# Designing a minibinder for a Hymenobacter SmpA/OmlA domain protein

The target was a lipoprotein SmpA/OmlA domain-containing protein from Hymenobacter, possibly a single domain of it: MVTVNGKSKEPLTVQQLESQLGRPDSISKTTFECAGELETINGPSSRAWYYGQTMYEVNENREILSSFEVTSGKFQGKVGKLTLNRNTTLADVRRFYPVSAKPAKVLYEGRSVEMMSVPLYDKGKRMDDSLDLLFRNGRLQEVIFGSPC

The starting minibinder had 68 residues: MPKRFRPRLVYARVRPEEAEETARELRALVRRRFGGPVRPEDIAVEIETVDGLADVRVFFFEPVDEER

Backbone model:
């Protein structure tokens, strides 16, 4: 089970989100779709609410956490015994998930960053869903909730 | 001009013999949808075979346009 700030990832109302975090820093429209099963992930009119780099997906009066940053100290995750915060390293994740996909380097503004996926399990069975981890200089920056096409 | 980029994983689980073609298709999909902002060198592809299936992962920074 994955928790963020000690709570499971559950949909909230927009009012509940604003009561907890205040007004978003910015709002955008999310438009990425993949052919097949991923075409319905966000729906055609979904909005992204940003609190810094932390993103909530909002559709009408419902919201769900899509990704969170760990660099400010405002957000912290946990999956099993692995804590996901700004001190988490690639080595920490590999220690808990030694069979995980190897990191892939991605260029961003001319700088190399690393992405790694952590598999999620339900009753010992590997799920299609994963956590996508972004590292900079070997330290965790952001956690993204990922689903396959 | 995008004002924000977010890291993104797009992946598919396929038979191992389909992995390379799937990688090309997913890369092309990303390029088609995002074009110029997502250059070919900005897309990373990793293939991992687990339990007789191949996980094809495509990592990139997705441009996000903020609304007015």

The site was mostly strand surface. The target's Val106, Tyr108, Val113, Met115 and Leu134 formed a hydrophobic patch, with Ser26 to Glu33, Tyr50, Lys102 and Arg126 elsewhere around the site. All structures were models, and every effect on binding was predicted by evaluating them rather than measured.

## Strand 1, the helix and the tail

The first design combined Tyr11→His, Phe34→Trp and Glu41→Gln, and predicted binding was weaker. Binder Tyr11 had hydrogen-bonded to the backbone of target Asp128, while binder Phe34 had rested on target Phe32. The new complex could not be placed reliably, so the cause was unresolved. The starting design remained the current lead.

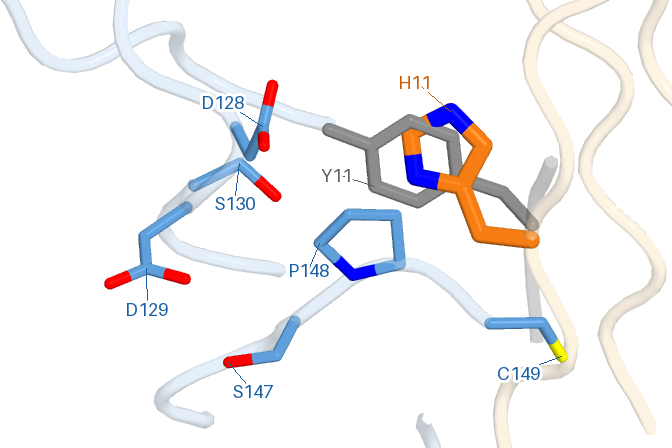
Tyr11→His, overlaid on the earlier pose near target Asp128, Ser147 and Pro148, with the old side chain gray, the new one orange and target residues blue. In every panel, a dashed line is a polar contact in that particular model; the text follows the consensus of the predictions, so the two can differ.

Leu29→Arg, Asp65→Glu and Glu66→Val together gave stronger predicted binding. Binder Glu66 had only grazed the target, whereas valine nestled against target Ser26, Ile27, Ser28 and Tyr50. Binder Glu65 kept the backbone hydrogen bond with target Lys29 and also leaned against that residue; binder Arg29 made no lasting contact. A nonpolar side chain plausibly suited the surface by target Tyr50, but the pose shifted and no change was tested alone. This design became the current lead.

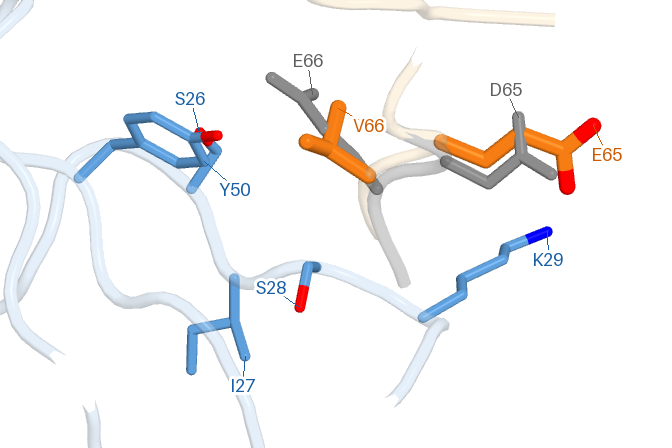
Glu66→Val and Asp65→Glu beside target Ser26 to Lys29 and Tyr50.

Val66→Phe left predicted binding about the same. The ring met the same target residues as valine, suggesting that extra bulk added little here. Valine was retained.

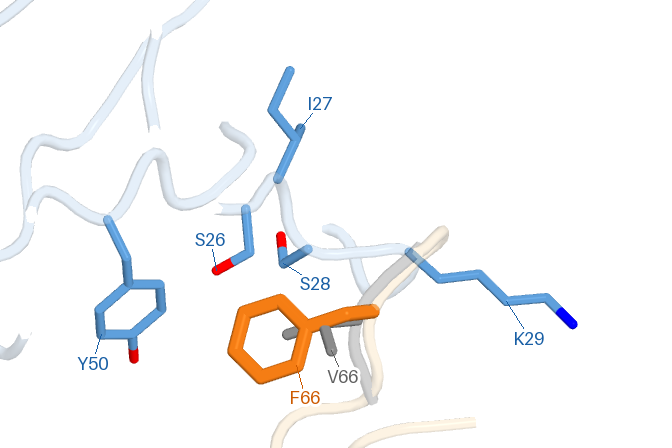
Val66→Phe beside target Ser26, Ile27, Ser28 and Tyr50.

With Arg33→Asp, predicted binding was again essentially unchanged. The salt bridge to target Glu33 disappeared and the pose shifted, trading contacts along binder strand 1. That bridge therefore seemed dispensable, though the change was not kept.

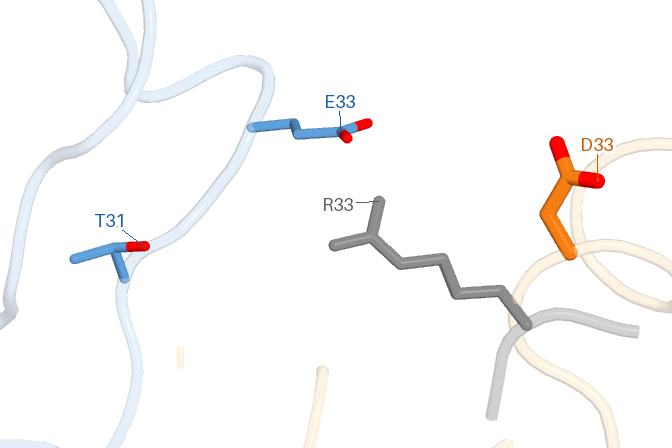
Arg33→Asp near target Thr31 and Glu33.

## Charged positions around the sheet

Asp55→Glu made no appreciable difference to predicted binding. Either acid formed a salt bridge with target Arg126, whose flexible side chain could presumably accommodate both lengths. The current lead kept aspartate.

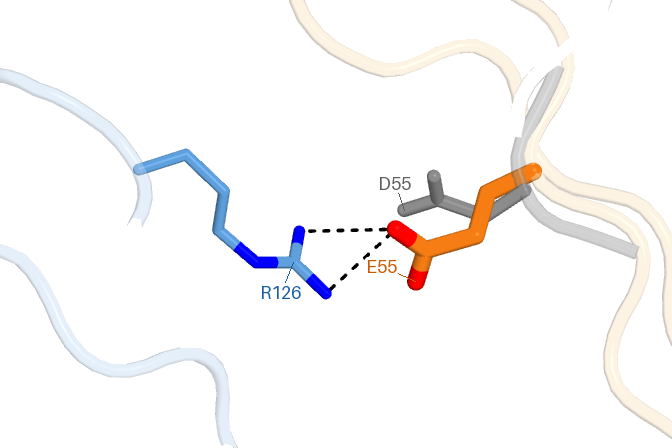
Asp55→Glu opposite target Arg126.

The next design carried Asp42→Ala, Glu48→Thr and Asp65's replacement in turn exchanged, Glu65→Gly; its predicted binding was much weaker. No dependable binding arrangement emerged. Binder positions 42 and 48 had been marginal contacts, while Glu65 had paired its backbone with target Lys29. Glycine's flexibility may have loosened that pairing, but the other changes could also have contributed. All were dropped.

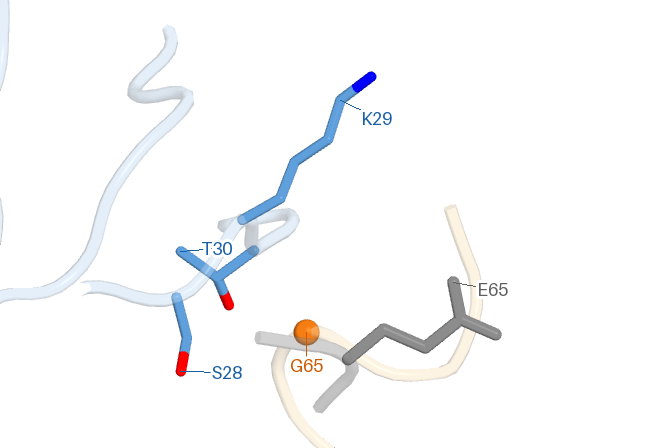
Glu65→Gly beside target Ser28, Lys29 and Thr30.

Arg4→Tyr, Arg33→Lys and Arg57→His left predicted binding roughly level. Binder Tyr4 still lay against target Ser26 and Tyr50 but lacked arginine's hydrogen bonds, and binder Lys33 did not maintain the bridge to target Glu33. Binder His57 removed a positive charge from beside target Arg126. Gains and losses may have cancelled, and the current lead stood.

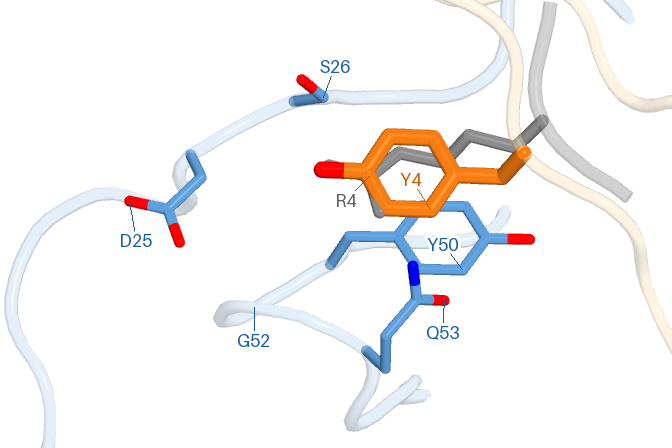
Arg4→Tyr near target Ser26, Tyr50 and Gly52.

## Strand 3 and the hydrophobic patch

Predicted binding became much weaker with Met1→Arg, Arg57→Lys and Phe61→Gln. Binder Phe61 had covered target Val106, Tyr108, Val113 and Leu134, and the new design had no trustworthy pose. A polar amide facing that patch was a reasonable suspect, although this design could not single it out. It was discarded.

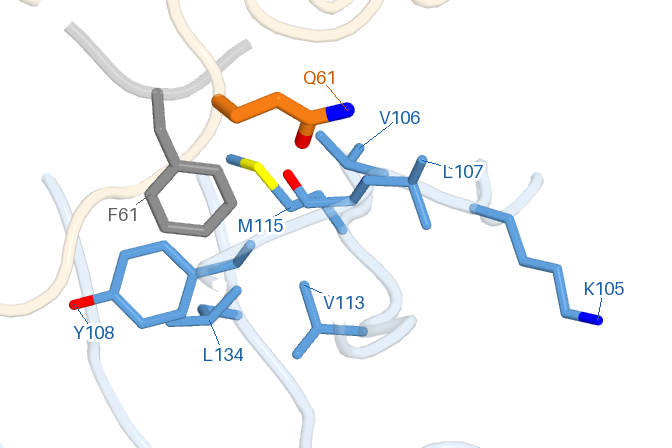
Phe61→Gln, overlaid on the earlier pose near target Val106, Tyr108, Val113 and Leu134.

Phe61→Leu, made alone, gave weaker predicted binding. The pose shifted, and leucine retained only target Tyr108 among the ring's former partners. Hydrophobicity alone was apparently insufficient: the broad aromatic ring seemed necessary to span the patch. Phenylalanine stayed.

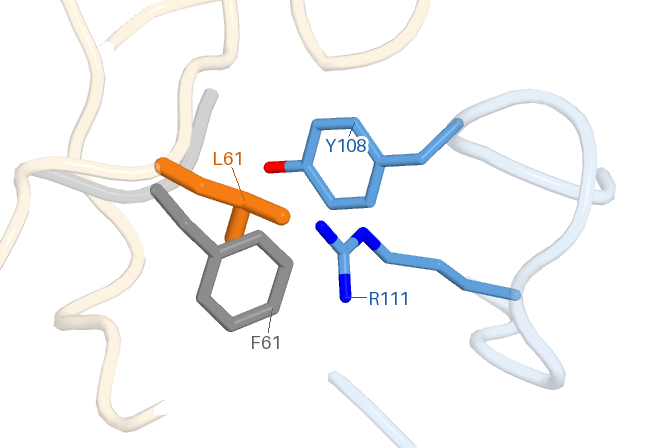
Phe61→Leu near target Tyr108 and Arg111, with the old binder overlaid on the new pose.

For Glu41→Lys, Asp55→Ala and Phe61→Glu, predicted binding was far weaker, and the binder's placement was uncertain. Binder Glu41 had touched target Leu107, and alanine could not reproduce the bridge from binder Asp55 to target Arg126. Glutamate also put a charge where the ring had met nonpolar surface. This fitted the earlier results at binder position 61 without establishing one cause. None of the changes was kept.

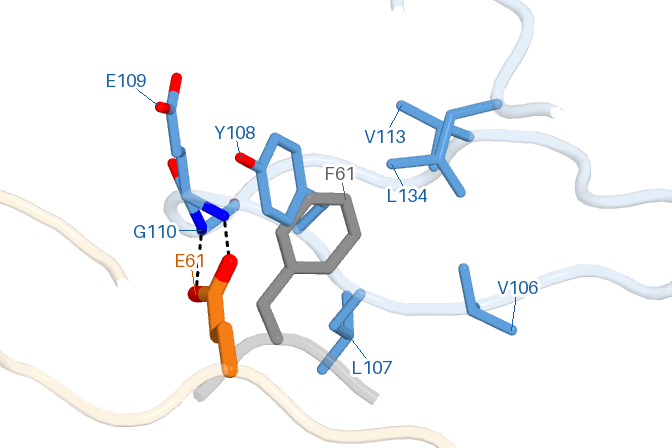
Phe61→Glu near target Val106, Tyr108, Val113 and Leu134.

## Along strands 1 and 2

Arg6→Glu produced weaker predicted binding. Arginine had lain against target Met55; glutamate instead touched target Tyr50 and sat near target Glu142. Repulsion between the acids, along with the lost methionine contact, offered a likely explanation. Arginine was retained.

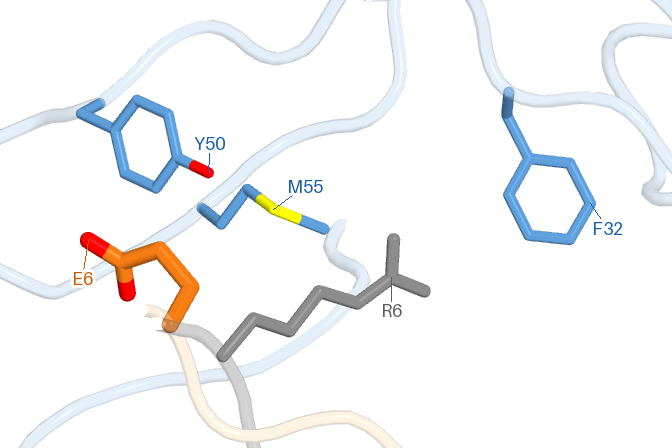
Arg6→Glu near target Phe32, Tyr50 and Met55.

Predicted binding was also weaker after Arg8→Tyr. Arginine had only brushed target Met115, while tyrosine touched target Cys34 and hydrogen-bonded to its backbone. Binder Arg13 gained a salt bridge with target Asp128 as well. These added contacts did not explain the result, and the change was dropped.

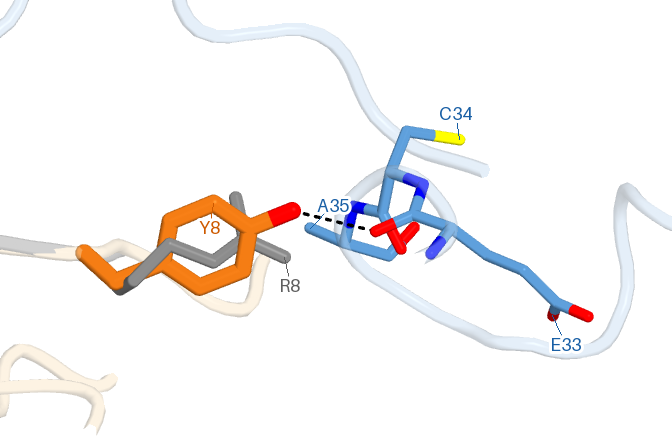
Arg8→Tyr beside target Glu33, Cys34 and Ala35.

Glu48→Ile made predicted binding much stronger. Glutamate had hovered near target Val99 to Lys102 with little contact, whereas isoleucine settled against target Lys102. Lysine has a long hydrocarbon stem that a nonpolar neighbor can cover, and isoleucine also favors strands. Meanwhile, binder Arg57 gained a hydrogen bond to the backbone of target Ser100 and no longer crowded target Arg126. Both local packing and this rearrangement probably helped. The design became the current lead.

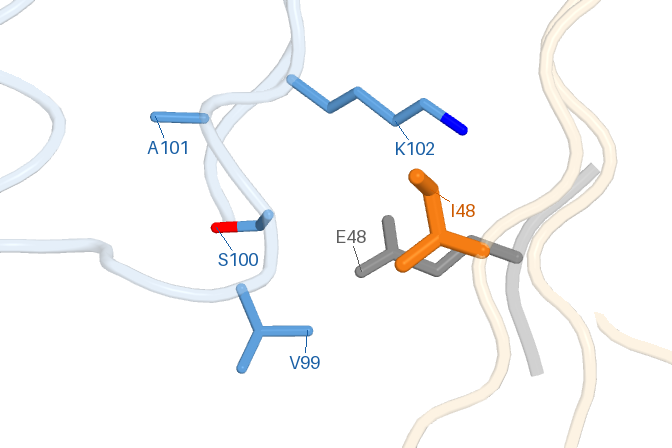
Glu48→Ile beside target Val99, Ser100, Ala101 and Lys102.

Combining Arg13→Gln, Ile47→Asp and Phe60→Tyr led to weaker predicted binding. Binder Gln13 removed a like charge near target Arg126 but largely lost contact with it. Binder positions 47 and 60 remained on the fringe, while binder Pro7 lost target Leu134. Aspartate is a poor strand former and might have unsettled the binder, though the contacts gave no clear answer. The current lead was unchanged.

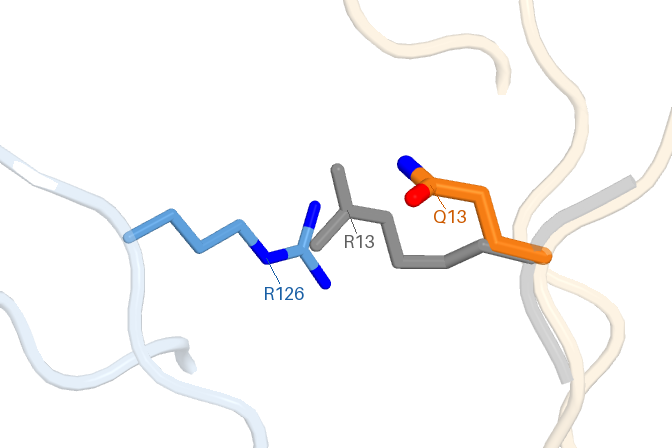
Arg13→Gln near target Arg126.

Leu9→Tyr, Glu46→Lys and Phe59→Met resulted in much weaker predicted binding. The pose shifted, and binder Tyr9 gained a hydrogen bond to target Asp132. However, binder Lys46 lost the salt bridge with target Lys102. Binder Phe59 had stretched across target Ala104, Val106 and Met115 to Ser117, while methionine reached only Met115. Reduced coverage and charge reversal were both plausible causes, and the design was set aside.

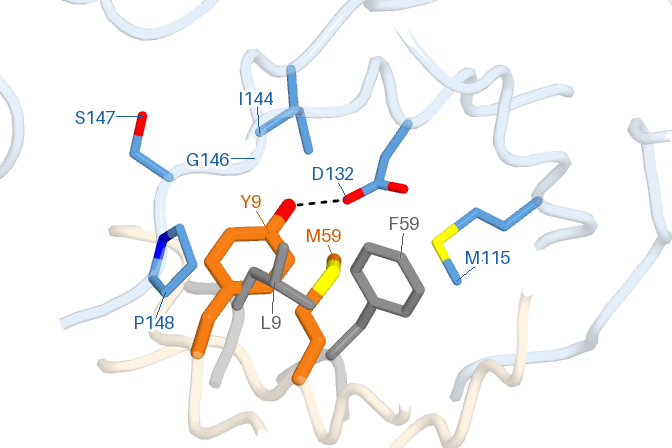
Leu9→Tyr and Phe59→Met near target Met115, Asp132 and Ile144, with the old binder overlaid on the new pose.

## The rim of the interface

Arg68→Asn had little effect on predicted binding. The binder's terminal arginine had rested on target Ser26, and asparagine only skimmed that area. The contact appeared to contribute little, and the change was not adopted.

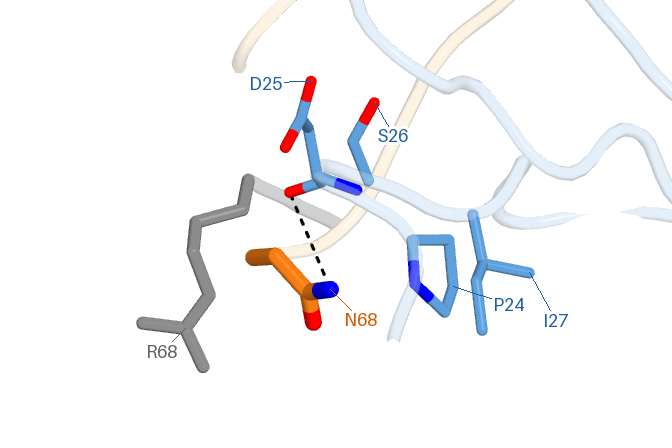
Arg68→Asn near target Asp25 and Ser26.

Predicted binding held steady with Glu46→Gln. Glutamine gave up the salt bridge to target Lys102, but hydrogen-bonded to the backbone of target Lys102 and Pro103 and still touched target Ala104. A neutral polar side chain could apparently stand in for the acid, which said little about tolerance for the positive lysine tried earlier. Glutamate stayed.

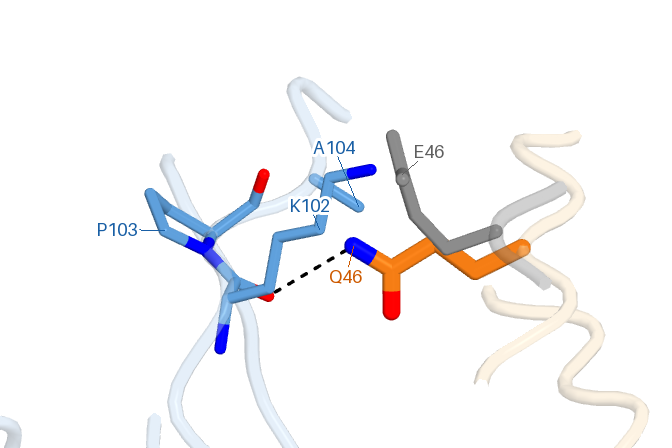
Glu46→Gln beside target Lys102, Pro103 and Ala104.

Tyr11→Ser left predicted binding much as it was. Serine lost the hydrogen bond to the backbone of target Asp128 and found no stable replacement. Tyrosine thus seemed unnecessary in the current lead, another reason not to blame the first design's result on Tyr11→His alone. Serine was not carried forward.

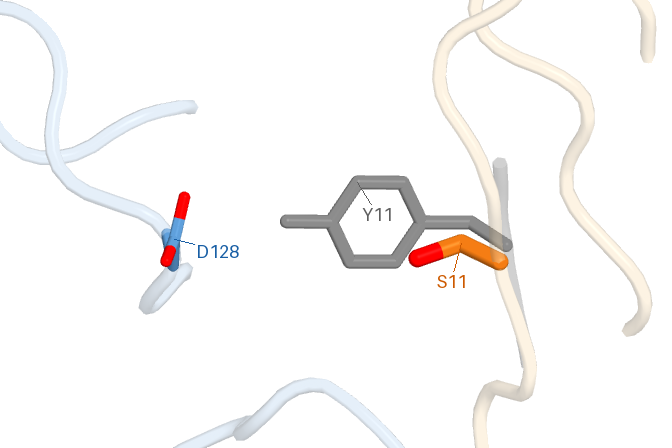
Tyr11→Ser near target Asp128.

## What the target wants from a binder

The best design carried Leu29→Arg, Glu48→Ile, Asp65→Glu and Glu66→Val. Its predicted binding was much stronger than that of the starting design, and its interface was modelled with confidence.

Final sequence: MPKRFRPRLVYARVRPEEAEETARELRARVRRRFGGPVRPEDIAVEIITVDGLADVRVFFFEPVEVER

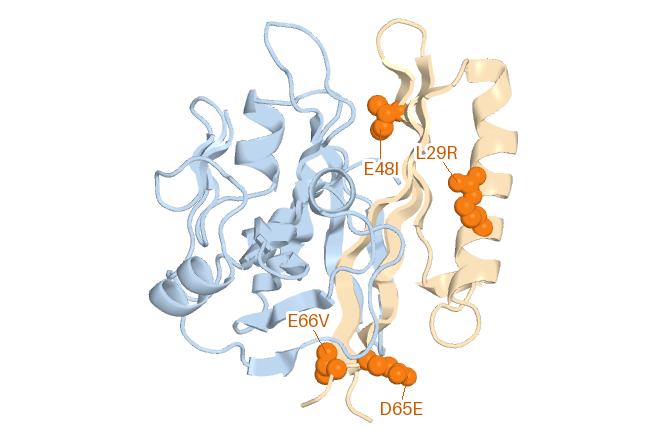
The final complex, with the target pale blue, the binder pale orange and side chains that differ from the start as orange spheres.

The predictions favored broad nonpolar coverage of the target's hydrophobic patch. Binder Phe61 had the most direct support, since even leucine fell short. Binder Phe59 and Pro7 covered adjoining surface, although their contributions were never isolated. Isoleucine at binder position 48, against target Lys102, gave the clearest single gain.

At the tail, the predictions favored designs with valine or phenylalanine at binder position 66 and backbone pairing with target Ile27 and Lys29. Binder position 6 did better with arginine than glutamate, and position 8 with arginine than tyrosine. Either acid served at binder position 55, and glutamate or glutamine at 46. Binder positions 11, 33 and 68 tolerated losing their contacts.

The predictions argued against shrinking binder Phe61 or placing an acid near target Glu142. Polar residues at binder position 61, glycine at 65, and methionine at 59 with lysine at 46 also warranted caution, though these appeared only among other changes. Overall, close nonpolar fit seemed to matter more than additional hydrogen bonds or salt bridges at the rim.